Single and paired changes in a minibinder against nitrogen regulatory protein P-II

The target was nitrogen regulatory protein P-II.

Target sequence: MKLYNVKLLTITCEILAQENIIEILKKHEITGYTTYEVDGNGARGLRGQGLKTEKNVKVEVIMREEKLQDIVEEISRTLFANYAIVLYVSDVGVLRPEKF

Starting binder sequence: MSAEISPADRAFLERLIARARRYLREDPENADILEQIVRKLYRLVTKNPDFFGDDYDEVKELLEEADGDDIEEDAKALAAALKVLEAALAR

Computed backbone of the complex, before any changes:
């Protein structure tokens, strides 16, 4: 059985930014992605009123390298100034690369 | 009289207002979304005090009220803040 090399784009962002990220993915014809909520540590409210859970979203999407540059460029250009977003790219192996 | 707001900040403010109106219409019980909307609006307002001019203190205080402990009262304060923000953008 053979694994084929593709890219995993992992994004952690504020819940408010999730729909903007998914809209960008759909614009670039990405329809397969996984999202899940994660808890972070941070102050809630405008003035910080003690330690509270801050809700973030993790978005994971597997894609071919050719799509990666345009997607990351659009996310960084349109969203980084206004939202807390962290993203990174990993090399992964998949069994059925034609799905990406 | 209008002080300038950068095109990028203006565009983000317009999108946040639209998102906030949708929140109030569709899902007003999600405290996490409310908090993030209010925080983003507050940051834009305090970054652009000259743009808001005479409205600055009012909208800032309304957003502070929207950061309370009662989601229904917070949503009412948000709705009031949105009216001030929309009027400022219309000038």

Nothing was measured: all structures and outcomes described here are computational predictions.

1. Carrying F to Y at position 12 and R to K at position 39, the binder was predicted to be weaker than the starting design, which remained the incumbent. In helix 1, Y12 still lay against target N82 and Y83 and added a hydrogen bond to the N82 backbone. In helix 2, the shorter K39 lost the salt bridge to target E54. Binder Q36 also lost its hydrogen bonds to the backbone of target I15, L16 and K55. That may have contributed, but neither change could be singled out.

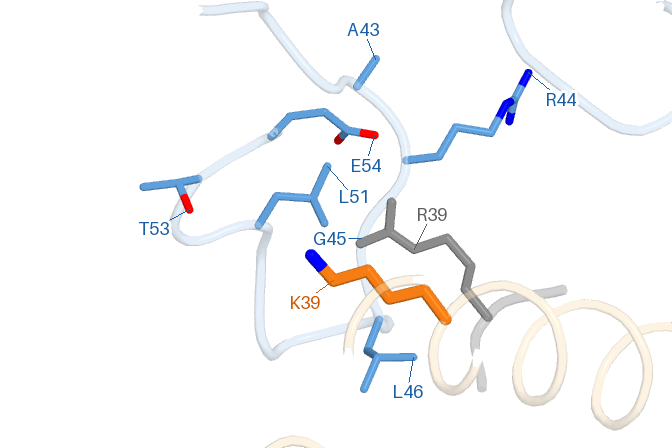
R to K at position 39, with the old side chain gray, the new one orange, and target residues including L46 and E54 blue. Only one of the repeated predictions is pictured each time, with dashes for its possible hydrogen bonds; a bond that most other predictions lack is treated as absent in the text.

2. For the candidate with A to E at position 18 and R to S at position 39, the modelled interface bound about as well as the incumbent's, and the changes were not kept. Position 18, in helix 1, made no lasting contact in either form. The small S39 gave up the salt bridge to target E54, while binder R19 settled against target L16. The bridge therefore appeared dispensable in this setting.

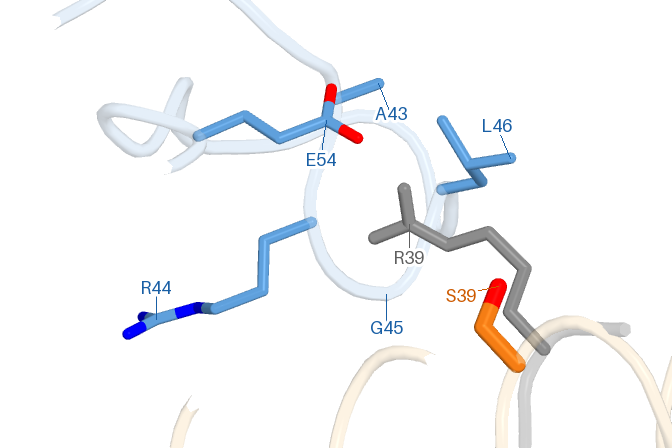
R to S at position 39, with target R44, L46 and E54.

3. The change of R to E at position 15 was a predicted improvement, and this candidate became the incumbent. The helix 1 arginine had only grazed target N82, whereas glutamate hydrogen-bonded to target N20 and Y83. Binder R19 also came to rest on target L16, bonding to its backbone and to target N20, although binder R39 lost its bridge to target E54. A carboxylate can accept hydrogen bonds from both an amide and a phenol, which plausibly suited this patch.

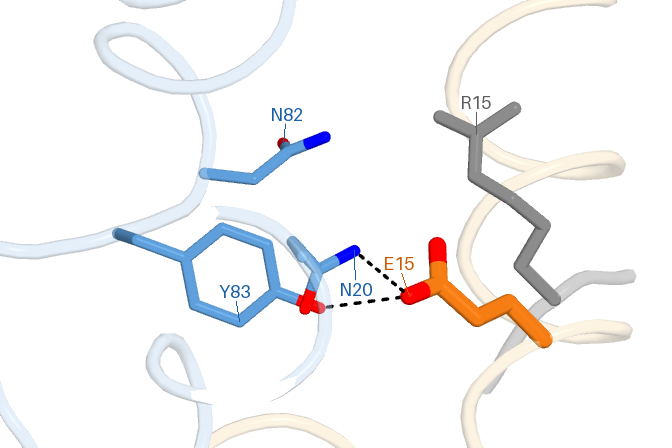
R to E at position 15, with target N20, N82 and Y83.

4. In the candidate with I to M at position 33 and Y to W at position 42, the binder's computed hold on the target was essentially unchanged, and the incumbent stayed. Both helix 2 positions kept their partners: M33 lay against target I15 and L16, and W42 against target L46. Binder Q36 and E64 added contacts with target I15 and L46, respectively. These hydrophobic sites seemed to accept other nonpolar side chains without a net gain.

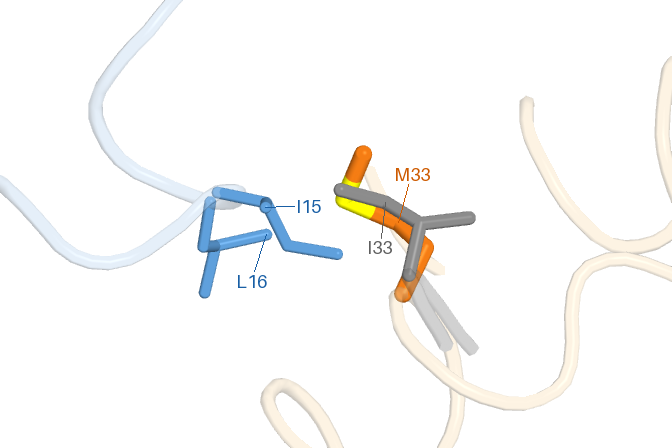
I to M at position 33, with target I15 and L16.

5. With F to Y at position 12 and D to P at position 32, the binder was expected to associate about as readily as the incumbent, which was retained. Y12 preserved the ring contacts with target N82 and Y83 and hydrogen-bonded to Y83, but binder E15 lost its own bond to that residue. P32, in helix 2, touched target K55 as aspartate had. Target K52 traded a salt bridge with binder E35 for a hydrogen bond to the binder's G68 backbone. Gains and losses may have cancelled.

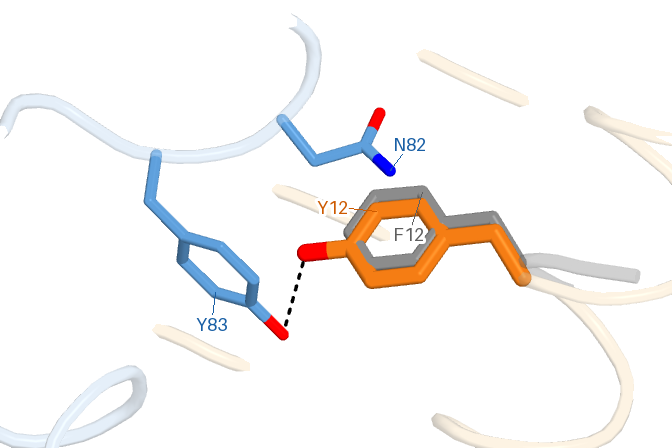
F to Y at position 12, with target N82 and Y83.

6. Carrying E to R at position 64 and D to E at position 67, the binder was predicted to differ little from the incumbent, and neither change was adopted. In helix 3, E64 had rested against target R47; R64 touched target L46 and made backbone-mediated hydrogen bonds with both residues. In the following loop, E67 kept aspartate's contacts with target L46 and reached target G45, but lost the salt bridge to target K52. Rearranging the contacts along this target loop brought no evident benefit.

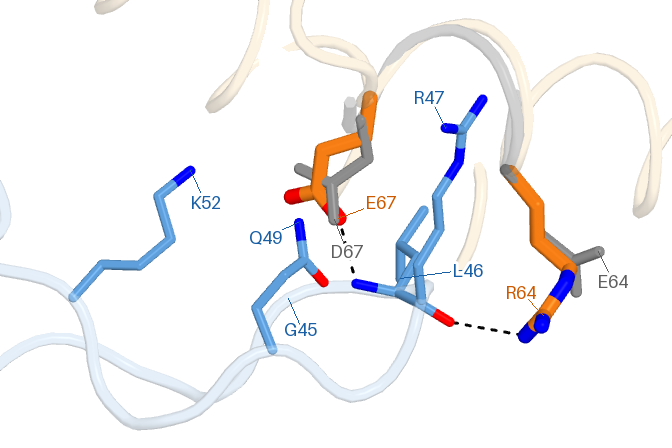
E to R at position 64 and D to E at position 67, with target G45, L46, R47 and K52.

7. For the candidate with K to F at position 40, the modelled interface bound worse, and the change was dropped. The helix 2 lysine had formed a salt bridge with target E14 and a hydrogen bond to the backbone of target N82. Phenylalanine lay against target E14, L16 and Y83 but could form neither bond. Binder I33 also lost contact with target I15 and L16, and binder R19 its bond to target Y83. Leaving the target's E14 carboxylate beside a nonpolar ring was a likely cost.

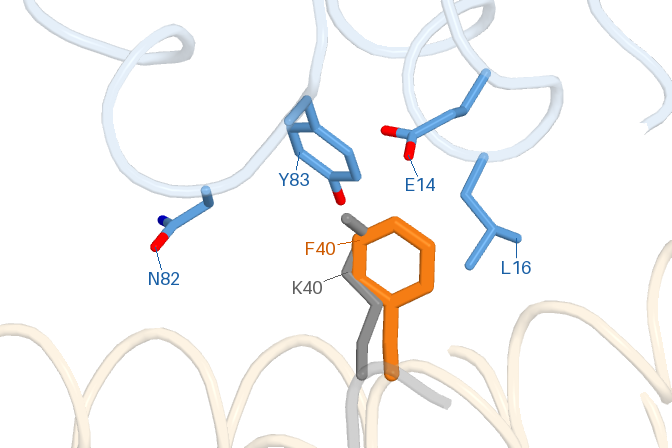
K to F at position 40, with target E14, L16, N82 and Y83.

8. The change of F to N at position 12 was a large predicted regression, and the incumbent stood. Phenylalanine had rested on target N82 and Y83. With asparagine, the binder could not be placed reliably on the target, so no new contacts could be read. A small polar amide probably could not replace the broad packing surface of an aromatic ring.

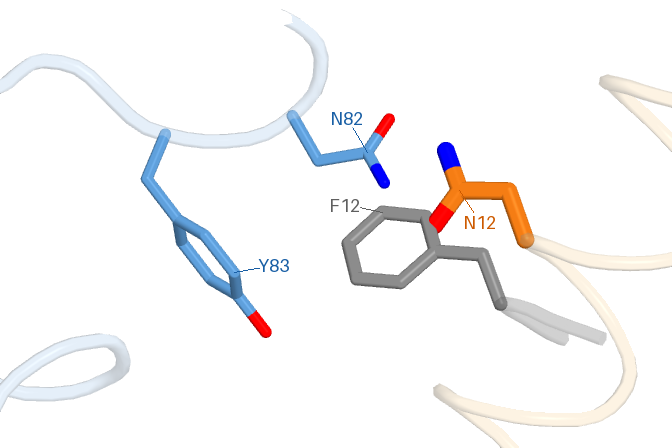
F to N at position 12, with target N82 and Y83.

9. In the candidate with I to E at position 33 and Q to F at position 36, the computed hold was far weaker, and both changes were discarded. No dependable arrangement of the complex emerged. In the incumbent, I33 had covered target I15 and L16, while Q36 hydrogen-bonded to the backbone of target I15, L16 and K55. A charge on that hydrophobic patch, the loss of glutamine's bonding amide, or both could have been responsible.

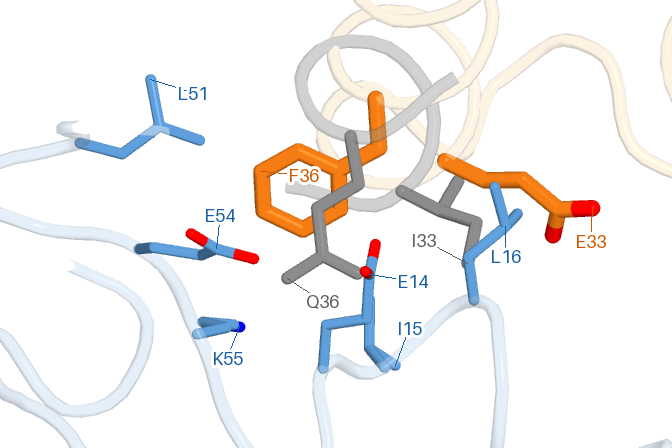
I to E at position 33 and Q to F at position 36, with target residues including I15, L16 and K55.

10. With F to Y at position 12 and I to K at position 33, the binder was expected to associate less readily, so the incumbent remained. Y12 again bonded to target Y83 while binder E15 ceased to. K33 touched target I15 but no longer target L16, which gained a contact from binder Y23. Since tyrosine had been tolerated in candidate 5, lysine on the hydrophobic patch was the likelier cause, although it was not tested alone.

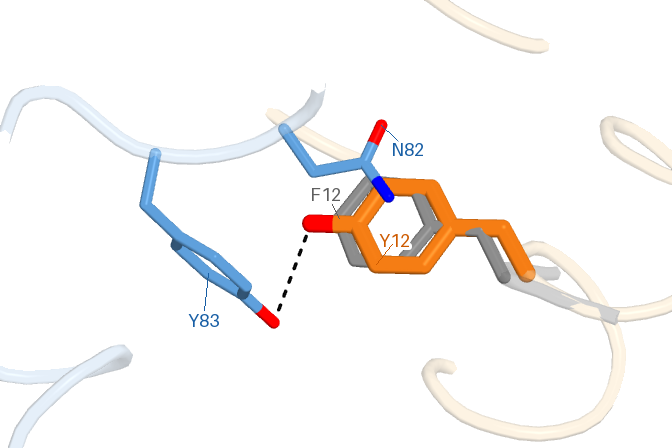
F to Y at position 12, shown beside target N82 and Y83.

11. Carrying I to L at position 37, the binder was predicted to be about as strong as the incumbent and did not replace it. Both isomers lay against target L16 from helix 2. A close approach between the positive charges of binder R39 and target K52 disappeared, without evident benefit. The site seemed indifferent to where this aliphatic side chain branched.

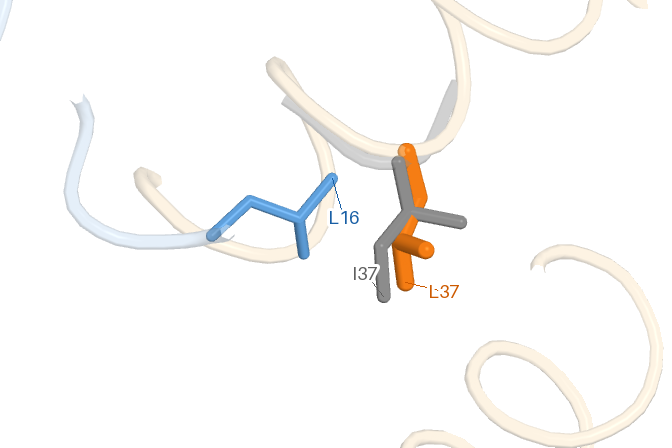
I to L at position 37, with target L16.

12. For the candidate with L to G at position 16 and D to N at position 67, the modelled interface bound far worse, and the pair was rejected. The binder had no reliable placement. Its own L16 had only brushed the target's L16, but glycine there could have destabilized helix 1. Binder D67 had contacted target L46 and formed a salt bridge with target K52, which neutral asparagine cannot do. Candidate 6 had lost that bridge harmlessly, pointing tentatively to the glycine.

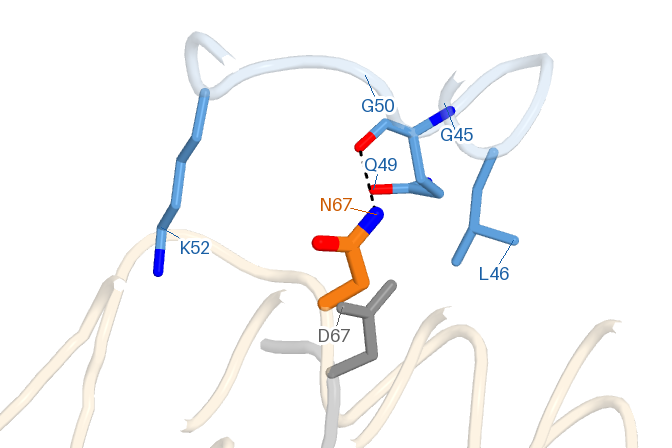
D to N at position 67, with target residues including L46 and K52.

13. The change of K to H at position 40 was a predicted improvement and joined E15 in a new incumbent. Histidine lay against target E14 and hydrogen-bonded to it, replacing lysine's salt bridge and giving up its contacts with target L16, N82 and Y83. Binder R39 left the vicinity of target K52 and regained its bridge to target E54, while binder R19 and D67 lost their bonds to target Y83 and K52, respectively. Set beside phenylalanine, histidine suggested that a ring suited this site when it also offered target E14 a polar partner.

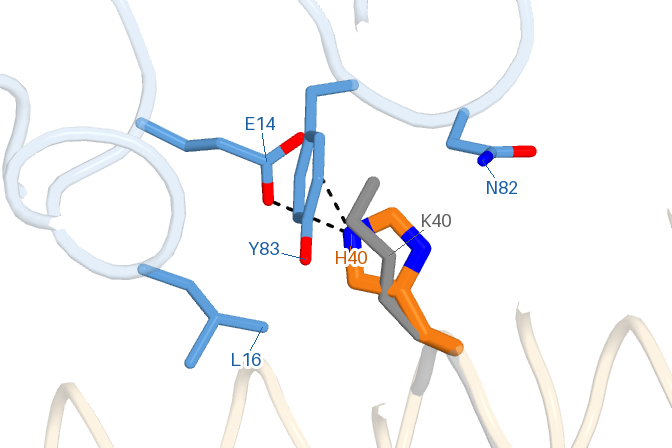
K to H at position 40, with target E14, L16, N82 and Y83.

14. In the candidate with A to Q at position 75, the computed hold was about the same, and the change was not carried forward. This helix 4 position had no persistent contact with the target as either alanine or glutamine, so the longer polar side chain presumably had nothing there to engage.

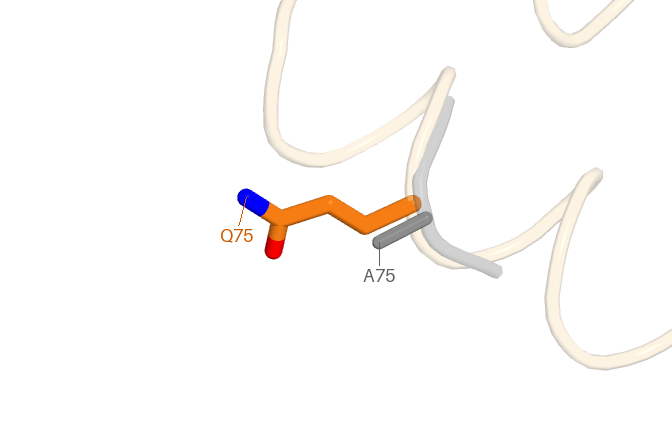
A to Q at position 75, with no target residue near enough to be drawn.

15. With R to K at position 19 and L to A at position 63, the binder was expected to associate more readily, and it became the incumbent. In helix 1, K19 kept arginine's packing against target L16 and E19 and its hydrogen bonds to the target's L16 backbone and N20. It lost the salt bridge to target E19 but bonded to target Y83. Binder Y23 gained a hydrogen bond to target E19, and binder D67 recovered its bridge to target K52. Position 63, in helix 3, only skimmed target L46 before and after. The richer polar network may have helped, but neither change was isolated.

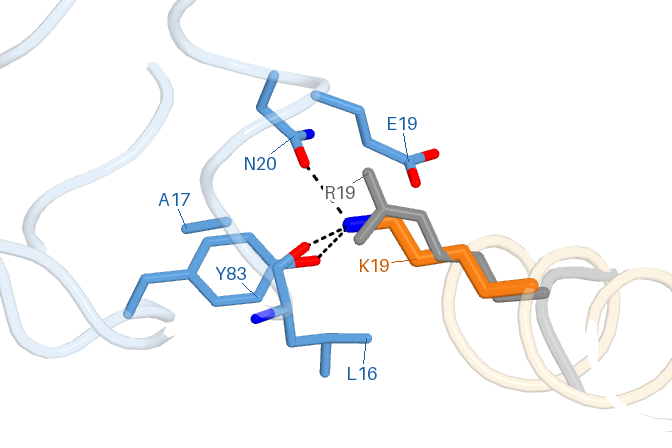
R to K at position 19, with target L16, E19, N20 and Y83.

16. Carrying F to I at position 12, the binder was predicted to be far weaker, and the incumbent was kept. Isoleucine still touched target N82 but lost target Y83. New contacts from binder H40 to target Y83 and from the binder's E64 backbone to target R47 did not compensate. Together with the asparagine result, this suggested that position 12 needed an aromatic ring and that hydrophobicity alone was insufficient.

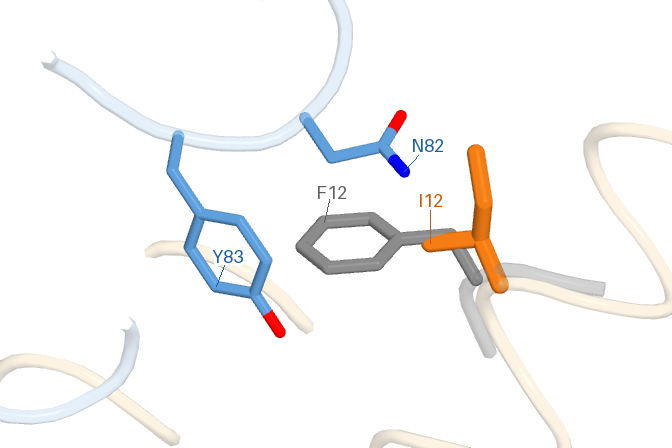
F to I at position 12, with target N82 and Y83.

The best design overall was candidate 15, which combined R to E at position 15, R to K at position 19, K to H at position 40 and L to A at position 63. It was predicted to bind far better than the starting design, and its interface was modelled with confidence.

Final binder sequence: MSAEISPADRAFLEELIAKARRYLREDPENADILEQIVRHLYRLVTKNPDFFGDDYDEVKELAEEADGDDIEEDAKALAAALKVLEAALAR

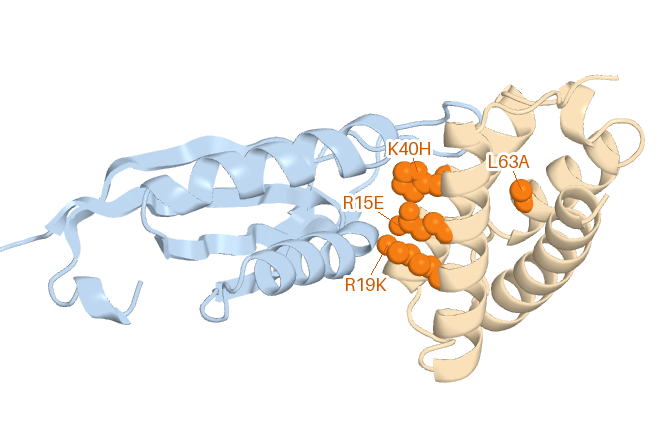
The final complex, with the target pale blue, the binder pale orange, and side chains that differ from the start as orange spheres.

The predictions favored an interface carried mainly by binder helices 1 and 2. On helix 1, they favored an aromatic ring at position 12 against target N82 and Y83, and glutamate at 15 to accept hydrogen bonds from target N20 and Y83. Lysine at 19, introduced together with alanine at 63, shared those last partners, while binder R22 and Y23 engaged target E19. On helix 2, they favored nonpolar side chains at 33 and 37 over the target's I15 and L16 patch, retaining glutamine at 36 to bond to the target backbone, and histidine at 40 to partner target E14. Binder positions 42, 64 and 67, facing the target's L46 and R47 loop, tolerated some variation. The predictions argued against a nonaromatic residue at 12 or a purely nonpolar ring at 40 and, less certainly because the changes were paired, against a charge at 33, phenylalanine at 36 or glycine at binder position 16.